# Fitting a minibinder to the ISPpu9 transposase

This site on the ISPpu9 transposase poses a mixed chemical problem. An exposed tryptophan and several aliphatic side chains lie among glutamines, lysines and open loop backbone, so a binder has to cover greasy surface without stranding the polar groups beside it.

Target sequence: MAEAKSKLKIINPDAAGIDIGSTVHYVCVPEGRDKQHIQKFGCFTVDLHNLAKWLKKCQVRTVAMESTGVYWIPLFQILESYKFEVKLVNARHVKNVPGRKSDVQDCQWLQQLHSYGLLQGSFRPENLFKISER

Starting minibinder, 78 residues: MSFEEALKFAKELLAEVIKKNGGVEEAYKIAAKYLGEEIIEPFMKKVKEQKLDDEEAIEALIELLANFFERNYFEELQ

This is the structural model for those sequences.
């Protein structure tokens, strides 16, 4: 049993964080939703569907992920088709430490920030594709 | 670094500042150097919205810093 000691309330208890990569994505869900609450998925369409299905299995409702470059776009479209709420964030605003870090730690940090409601999103989900790369 | 080690470091980091200058405002300034203003500004809003007193806010800040240090390893934490 995990004991949360923070006085700050968790706003999004069903939140996941996703670190977007060019070949793989790392996904963190709340602890206890799967024996391995951090997993990686490839970038082919079948992998992205498996990612979305795993999020559903873990009872995730809302996802935070970075919107840098173009690699997030196919995943965002698939997550929308599964009816997830997706908060797009600028990776620069949440990855502000030079030096040693890993994709696993990045998705954990995003999950933590999202769970506390500490992320500022760049777009409204319903309007995402009007101008996606401008 | 483990969460336990990160928590101890975060407590020590803020304890020195609080002992010398006191107050949550200085704790926010120090924390912003690690977490960035993009995180500290919404954090302060949540503290106000949830009506946390200064002691509760510092406890929450320590935990947030500990989570950051655990996940964003520095070769030498200062």
């Amino acid at each position: 049993m995990a004991e949360a000691k923070s006085k700050l309330k968790i706003i999004n208890p069903d939140a996941a964080g996703i670190d977007i990569g060019s070949t793989v994505h790392y996904v963190c869900v709340p602890e206890g939703r799967d024996k391995q609450h951090i997993q990686k998925f490839g970038c082919f369409t079948v992998d992205l569907h498996n990612l979305a299905k795993w999020l559903k299995k873990c009872q995730v409702r809302t996802v935070a992920m970075e919107s840098t470059g173009v690699y997030w776009i196919p995943l965002f479209q698939i997550l929308e088709s599964y009816k997830f709420e997706v908060k797009l964030v600028n990776a620069r605003h949440v990855k502000n430490v030079p030096g040693r870090k890993s994709d696993v730690q990045d998705c954990q940090w995003l999950q933590q920030l999202h769970s506390y409601g500490l992320l500022q999103g760049s777009f409204r989900p319903e309007n995402l594709f009007k101008i996606s790369e401008r | 670094m483990s969460f336990e080690e990160a928590l101890k470091f975060a407590k020590e980091l803020l304890a020195e500042v609080i002992k010398k200058n006191g107050g949550v405002e200085e704790a926010y300034k120090i924390a912003a150097k690690y977490l960035g203003e993009e995180i500290i500004e919404p954090f302060m809003k949540k503290v106000k919205e949830q009506k946390l007193d200064d002691e509760e806010a510092i406890e929450a800040l320590i935990e947030l810093l500990a989570n950051f240090f655990e996940r964003n390893y520095f070769e030498e934490l200062q």

All structures and binding effects described here were computed, not measured. Each design was built on and compared with the baseline, the best design up to that point. Mutated residues belong to the binder, and the partners they touch belong to the target.

## Lysine 46 to phenylalanine, glutamate 56 to asparagine, glutamate 63 to histidine

In the binder's third helix, Lys46 lay against the target's Gly117. In the fourth, Glu56 touched Lys7 and Glu63 hydrogen-bonded to the Ser6 backbone. With these mutations, the modelled complex seemed more loosely bound. No reliable pose emerged, though removing two acids beside a lysine-rich loop plausibly cost some attraction.

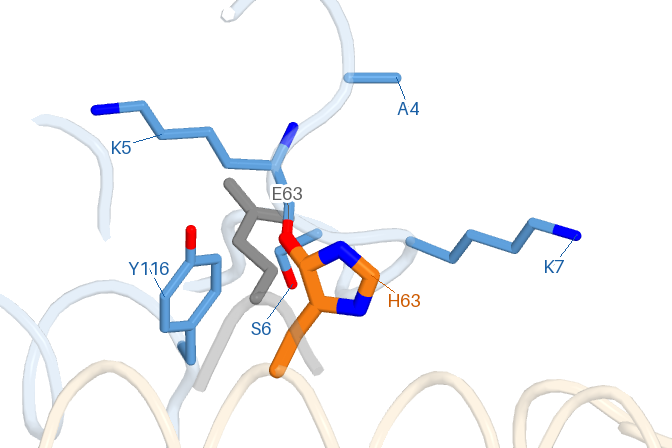
Glutamate 63 to histidine near the target's Lys5, Ser6 and Lys7, with the old side chain gray, the new one orange and target residues blue. The close-ups each come from a single predicted structure, whose polar contacts are dashed; the text goes by what most predictions agree on, which may be fewer bonds.

## Glutamate 63 to leucine, phenylalanine 68 to asparagine

Glu63 held the target's Ser6, while Phe68, further along the same helix, covered Val97 and Trp109. Following the exchange, the binder was predicted to bind less tightly. Its placement was uncertain, but I suspect a double mismatch: leucine cannot hydrogen-bond through its side chain, and asparagine covers hydrophobic surface poorly.

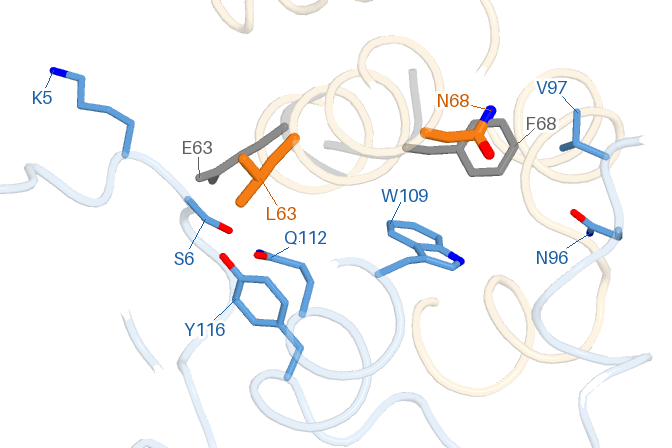
Glutamate 63 to leucine and phenylalanine 68 to asparagine, laid onto the earlier pose, with the target's Ser6, Val97 and Trp109.

## Arginine 71 to tyrosine, asparagine 72 to phenylalanine

In the fourth helix, Arg71 lay across the target's Gln105, Gln108 and Trp109, with a backbone hydrogen bond to Gln105. Asn72 only grazed the surface. The mutations boosted predicted affinity, and this design became the baseline. Tyr71 kept all three partners without the hydrogen bond, while Phe72 settled against Val97, Arg100, Gln105 and Trp109. Burying more surface around the tryptophan probably helped.

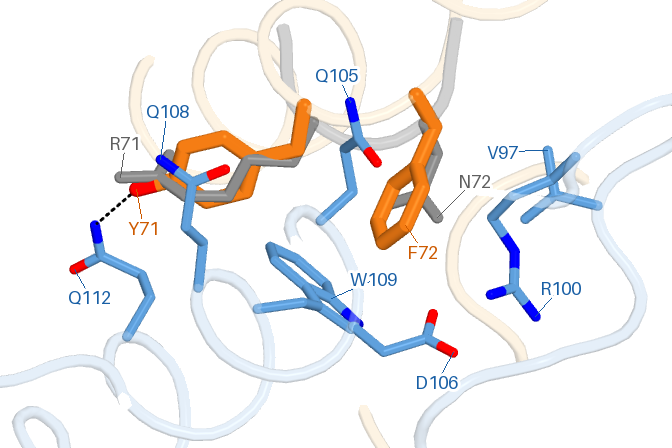
Arginine 71 to tyrosine and asparagine 72 to phenylalanine beside the target's Val97, Gln105 and Trp109.

## Leucine 35 to arginine, isoleucine 39 to valine

Leu35, in the second helix, and Ile39, in the third, both touched the target's Trp109, and Ile39 also reached Leu113. Under these mutations, the predicted interface became much weaker. There was no trustworthy pose, but adding charge and trimming a side chain could each disturb this hydrophobic cluster.

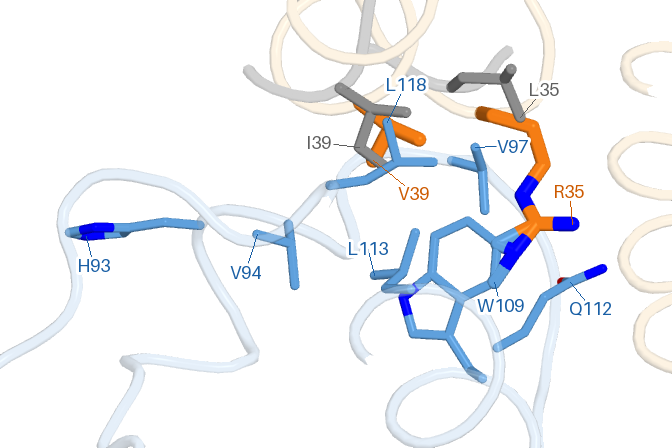
Leucine 35 to arginine and isoleucine 39 to valine near the target's Trp109 and Leu113.

## Isoleucine 39 to lysine, phenylalanine 68 to histidine

Ile39 and Phe68 met the target's Trp109 from different helices, also touching Leu113 and Val97 respectively. The mutations rendered the binder far less potent in the prediction. It found no convincing placement, perhaps because both replacements are costly to strip of water on a nonpolar patch.

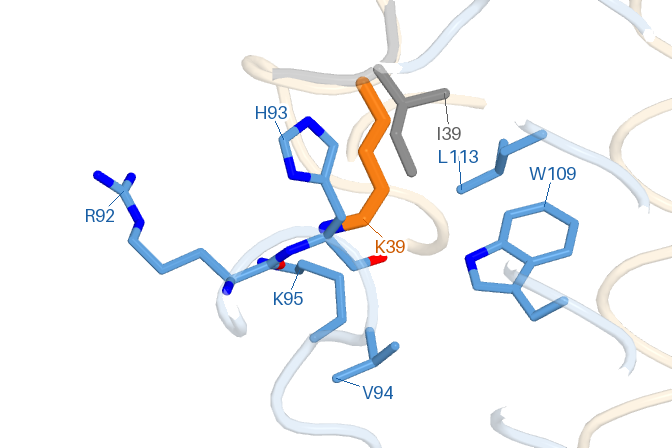
Isoleucine 39 to lysine, laid onto the earlier pose, near the target's Trp109 and Leu113.

## Phenylalanine 43 to tryptophan, glutamine 50 to arginine

Along the third helix, Phe43 rested on the target's Leu8 and Gln50 hydrogen-bonded to the Lys9 backbone. With both enlarged, the computed complex seemed much looser. The pose was unresolved, so crowding at Leu8 and repulsion from the nearby lysines remain guesses.

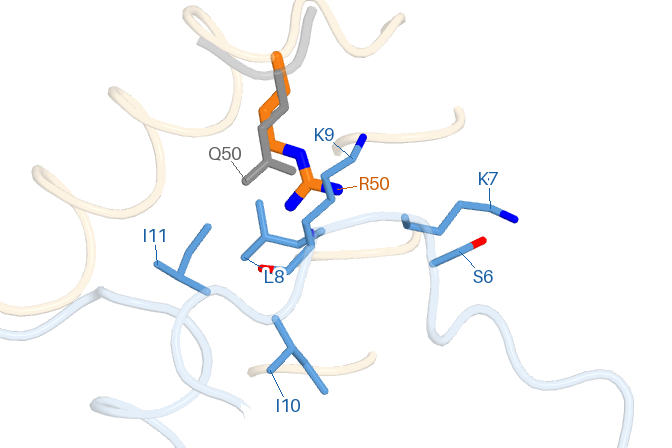
Glutamine 50 to arginine, laid onto the earlier pose, beside the target's Lys7, Leu8 and Lys9.

## Proline 42 to valine, phenylalanine 72 to lysine

Pro42, in the third helix, touched the target's Leu118 and Gln120, while Phe72 sat by Val97 and Trp109. Following these mutations, the binder was expected to hold less tightly. Val42 kept proline's partners, but Lys72 merely brushed Gly99, Arg100 and Gln105, and the binder's Ile39 lost Trp109. Giving up the aromatic cover seems the likelier cause.

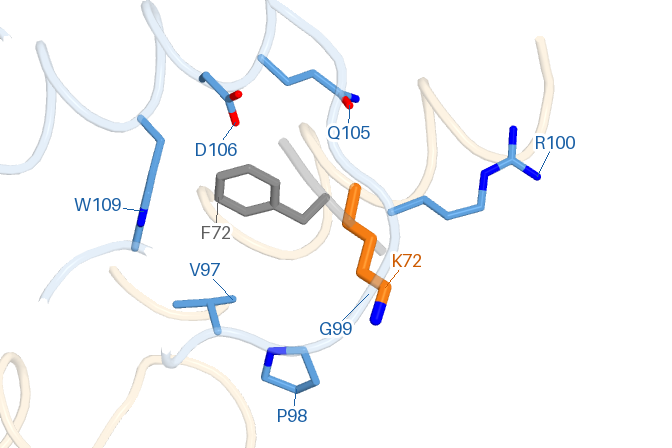
Phenylalanine 72 to lysine near the target's Val97, Arg100 and Trp109.

## Proline 42 to asparagine, glutamate 56 to aspartate

Pro42 lay on the target's Leu118 and Gln120, and Glu56 on Lys7. The mutations raised predicted affinity and were carried into the baseline. Asn42 kept both partners and hydrogen-bonded to the Leu118 backbone, which proline cannot do with its side chain. Asp56 formed a salt bridge with Lys7. Either may have contributed, even though the binder's Ile39 again lost Trp109.

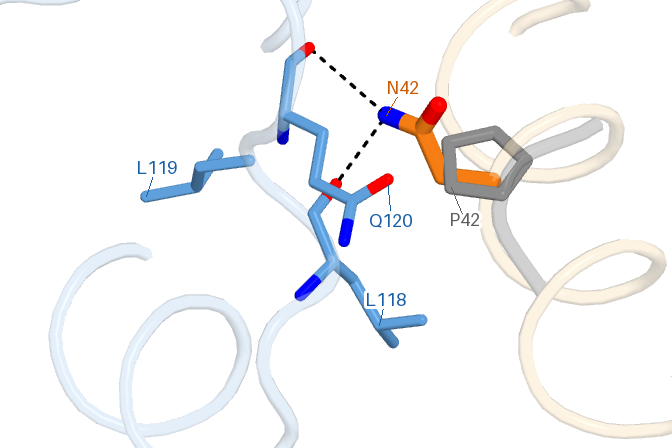
Proline 42 to asparagine beside the target's Leu118, Leu119 and Gln120.

## Glutamine 50 to serine, glutamate 63 to aspartate

Gln50 and Glu63 hydrogen-bonded to the target's Lys9 backbone and Ser6 respectively. Under these mutations, the modelled interface became far weaker. Ser50 made no lasting contact and Asp63 scarcely reached Lys5 and Ser6. Aspartate kept the charge, so reach probably mattered here.

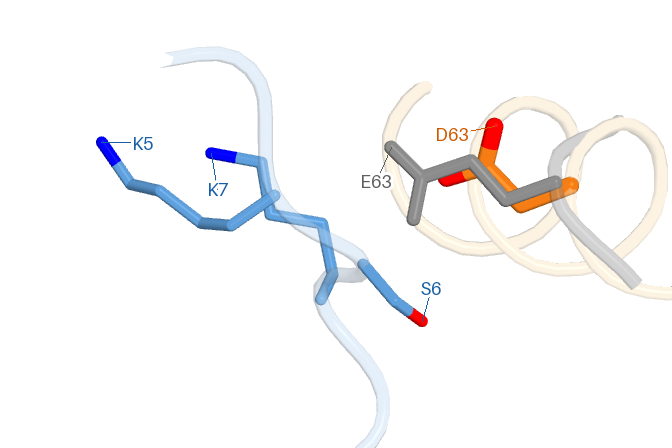
Glutamate 63 to aspartate near the target's Lys5, Ser6 and Lys7.

## Glutamate 38 to proline, leucine 52 to glutamine, glutamate 63 to arginine

Glu38, in the third helix, hydrogen-bonded to the target's His93, and Glu63 to Ser6. Leu52, in a loop, covered Lys7 and Leu8. The changes left the binder much less potent by prediction. Pro38 touched His93 without a hydrogen bond, and Gln52 traded its packing for a bond to the Lys7 backbone. Arg63 brought positive charge close to Lys7, likely adding repulsion to those losses.

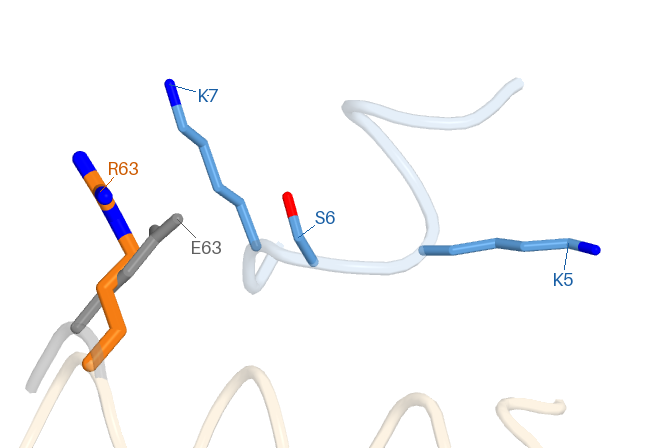
Glutamate 63 to arginine beside the target's Lys5, Ser6 and Lys7.

## Leucine 52 to isoleucine, phenylalanine 68 to leucine

Leu52 touched the target's Lys7 and Leu8, and Phe68 its Val97 and Trp109. With these conservative mutations, the predicted complex seemed looser. Ile52 kept only Leu8, and the binder's Glu59 also lost Lys7. Leu68 retained both partners, but may have covered them less fully than a flat ring.

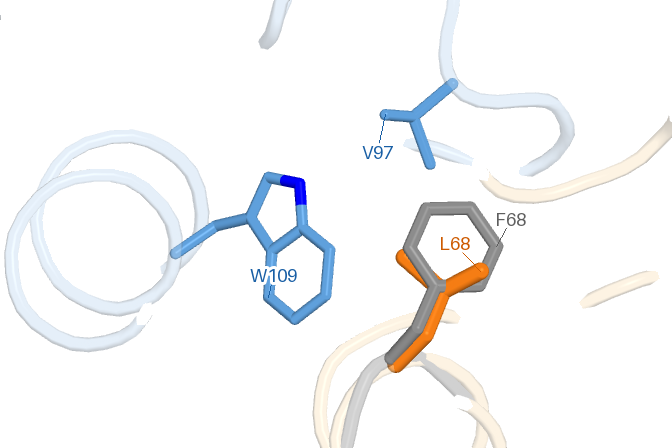
Phenylalanine 68 to leucine against the target's Val97 and Trp109.

## Phenylalanine 72 to leucine, glutamate 75 to glycine, glutamine 78 to tyrosine

Phe72 contacted the target's Val97, Arg100, Gln105 and Trp109, whereas Glu75 and the terminal Gln78 had no steady partners. Following the mutations, computed binding was less tight. Leu72 retained only Arg100, Gly75 grazed Gln105 and Tyr78 stayed unengaged. Lost packing is the simplest reading, though glycine may also have loosened the helix.

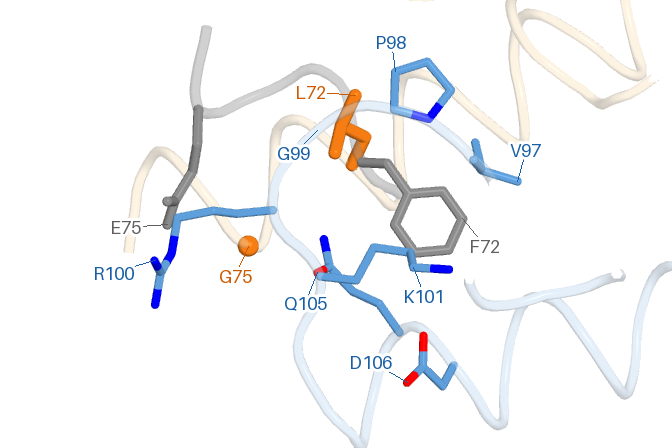
Phenylalanine 72 to leucine and glutamate 75 to glycine near the target's Val97, Arg100 and Gln105.

## Asparagine 67 to isoleucine, glutamate 75 to glutamine, glutamate 76 to leucine

In the fourth helix, Asn67 touched the target's Gln112, while neither glutamate made steady contact. The mutations improved predicted affinity, giving a new baseline. Ile67 added Trp109, Leu76 reached Val97, and Gln75 skimmed the neighboring surface. Elsewhere in the binder, Tyr34 gained a backbone hydrogen bond to Asn96, Tyr71 gained Gln112 and Phe72 lost Arg100. A broader hydrophobic face is the likely benefit, though no single mutation was isolated.

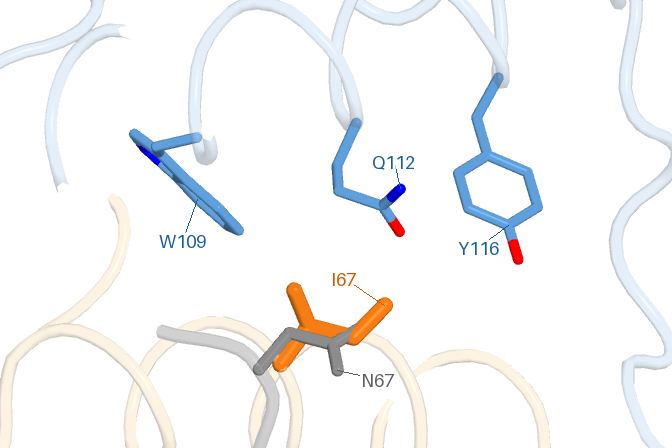
Asparagine 67 to isoleucine beside the target's Trp109, Gln112 and Tyr116.

## Alanine 6 to glycine, glutamate 16 to serine, valine 24 to alanine

These residues, in the binder's first two helices, had no steady target partners. Under the mutations, the predicted interface became neither appreciably stronger nor weaker, and the baseline stood. The replacements also stayed clear of the target, which fits the result, although the binder's Leu52 lost Lys7.

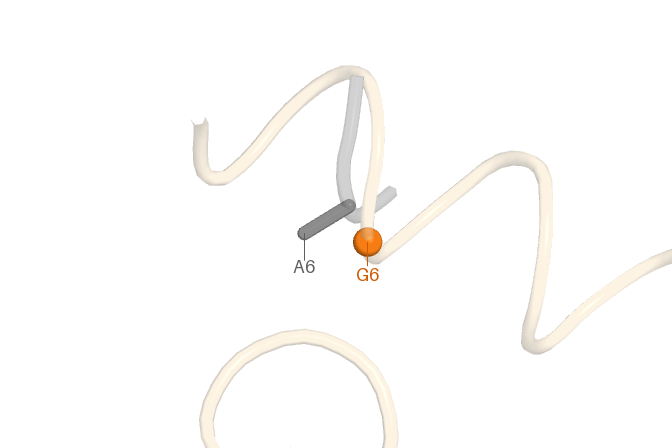
Alanine 6 to glycine, with no target residue close enough to draw.

## Asparagine 21 to lysine, lysine 48 to arginine

Asn21, in the first helix, and Lys48, in the third, likewise lacked steady target contacts. The mutations rendered the modelled binder far less potent. Neither replacement engaged the target. Some contacts shifted elsewhere, including loss of the bond from the binder's Tyr34 to Asn96, but they do not explain so large a drop.

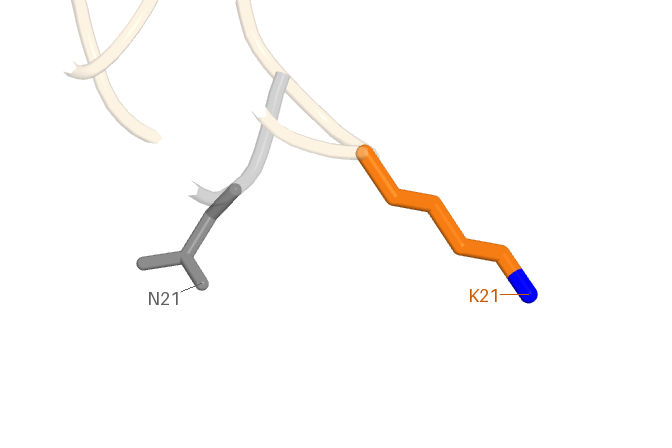
Asparagine 21 to lysine, with the old binder laid onto the new pose and no target residue close enough to draw.

## Tyrosine 71 to phenylalanine, phenylalanine 72 to isoleucine

Tyr71 spanned the target's Gln105, Gln108, Trp109 and Gln112, and Phe72 touched Val97, Gln105 and Trp109. With these mutations, the computed complex seemed much more loosely bound. Phe71 gained a backbone hydrogen bond to Gln105 but stopped packing against it and Trp109. Ile72 kept its partners, while the binder's Tyr34 lost its bond to Asn96. Thinner aromatic cover over the tryptophan may be responsible.

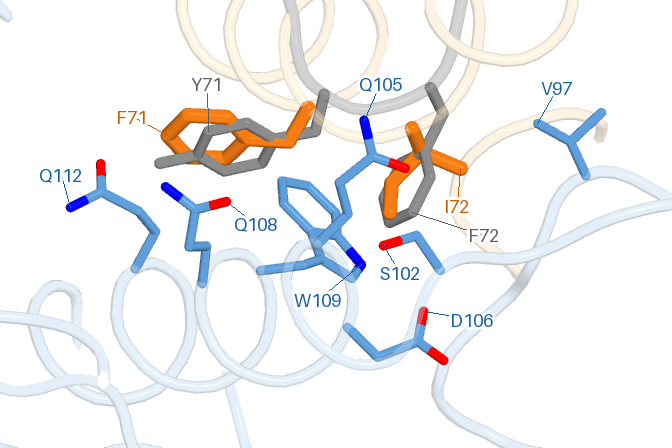
Tyrosine 71 to phenylalanine and phenylalanine 72 to isoleucine near the target's Gln105, Gln108, Trp109 and Gln112.

## Leucine 64 to isoleucine, phenylalanine 68 to tyrosine

One helical turn apart, Leu64 touched the target's Trp109 and Leu118, and Phe68 its Val97 and Trp109. Following the mutations, the binder was predicted to bind less tightly. Ile64 exchanged Trp109 for Tyr116, while Tyr68 kept its partners and hydrogen-bonded to the Asn96 backbone. That bond may not have repaid the burial of a hydroxyl or the lost tryptophan contact.

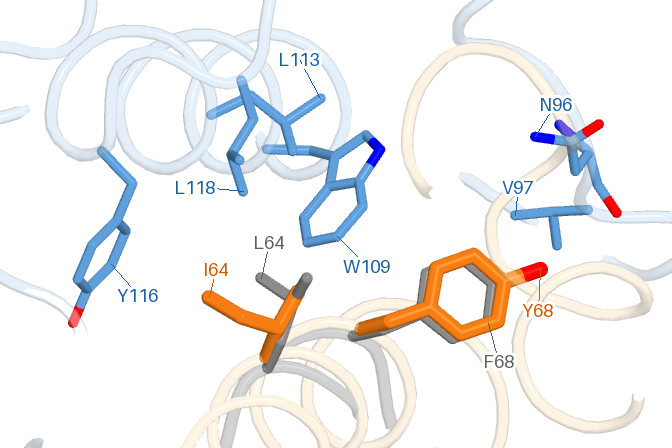
Leucine 64 to isoleucine and phenylalanine 68 to tyrosine near the target's Asn96, Trp109, Tyr116 and Leu118.

## What this target wants from a binder

The best design carried Asn42, Asp56, Ile67, Tyr71, Phe72, Gln75 and Leu76. It had a confidently modelled interface and was predicted to bind far better than the start.

Its sequence: MSFEEALKFAKELLAEVIKKNGGVEEAYKIAAKYLGEEIIENFMKKVKEQKLDDEDAIEALIELLAIFFEYFYFQLLQ

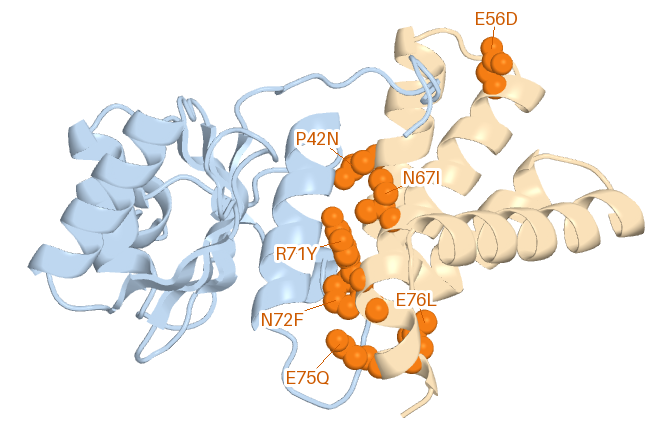
The final complex, with the target pale blue, the binder pale orange and side chains that differ from the start as orange spheres.

The predictions favor surrounding the target's Trp109 and Val97 with nonpolar surface: aliphatic side chains at binder positions 35, 64, 67 and 76, phenylalanines at 68 and 72, and tyrosine at 71. Nearby, the binder's Ile39 covers Leu113 and Phe43 covers Leu8.

On the target's loops, they favor polar groups of suitable length. The binder's Asn42 and Gln50 bond to the backbones of Leu118 and Lys9, Glu63 reaches Ser6, and Asp56 pairs with Lys7.

They disfavor polar or charged replacements in the hydrophobic cluster, loss of its aromatic rings, shorter side chains at 50 and 63, and added positive charge facing the target's Lys7 and Lys9. Because mutations always came in groups, these preferences are inferences, and even positions away from the interface were not reliably free to change.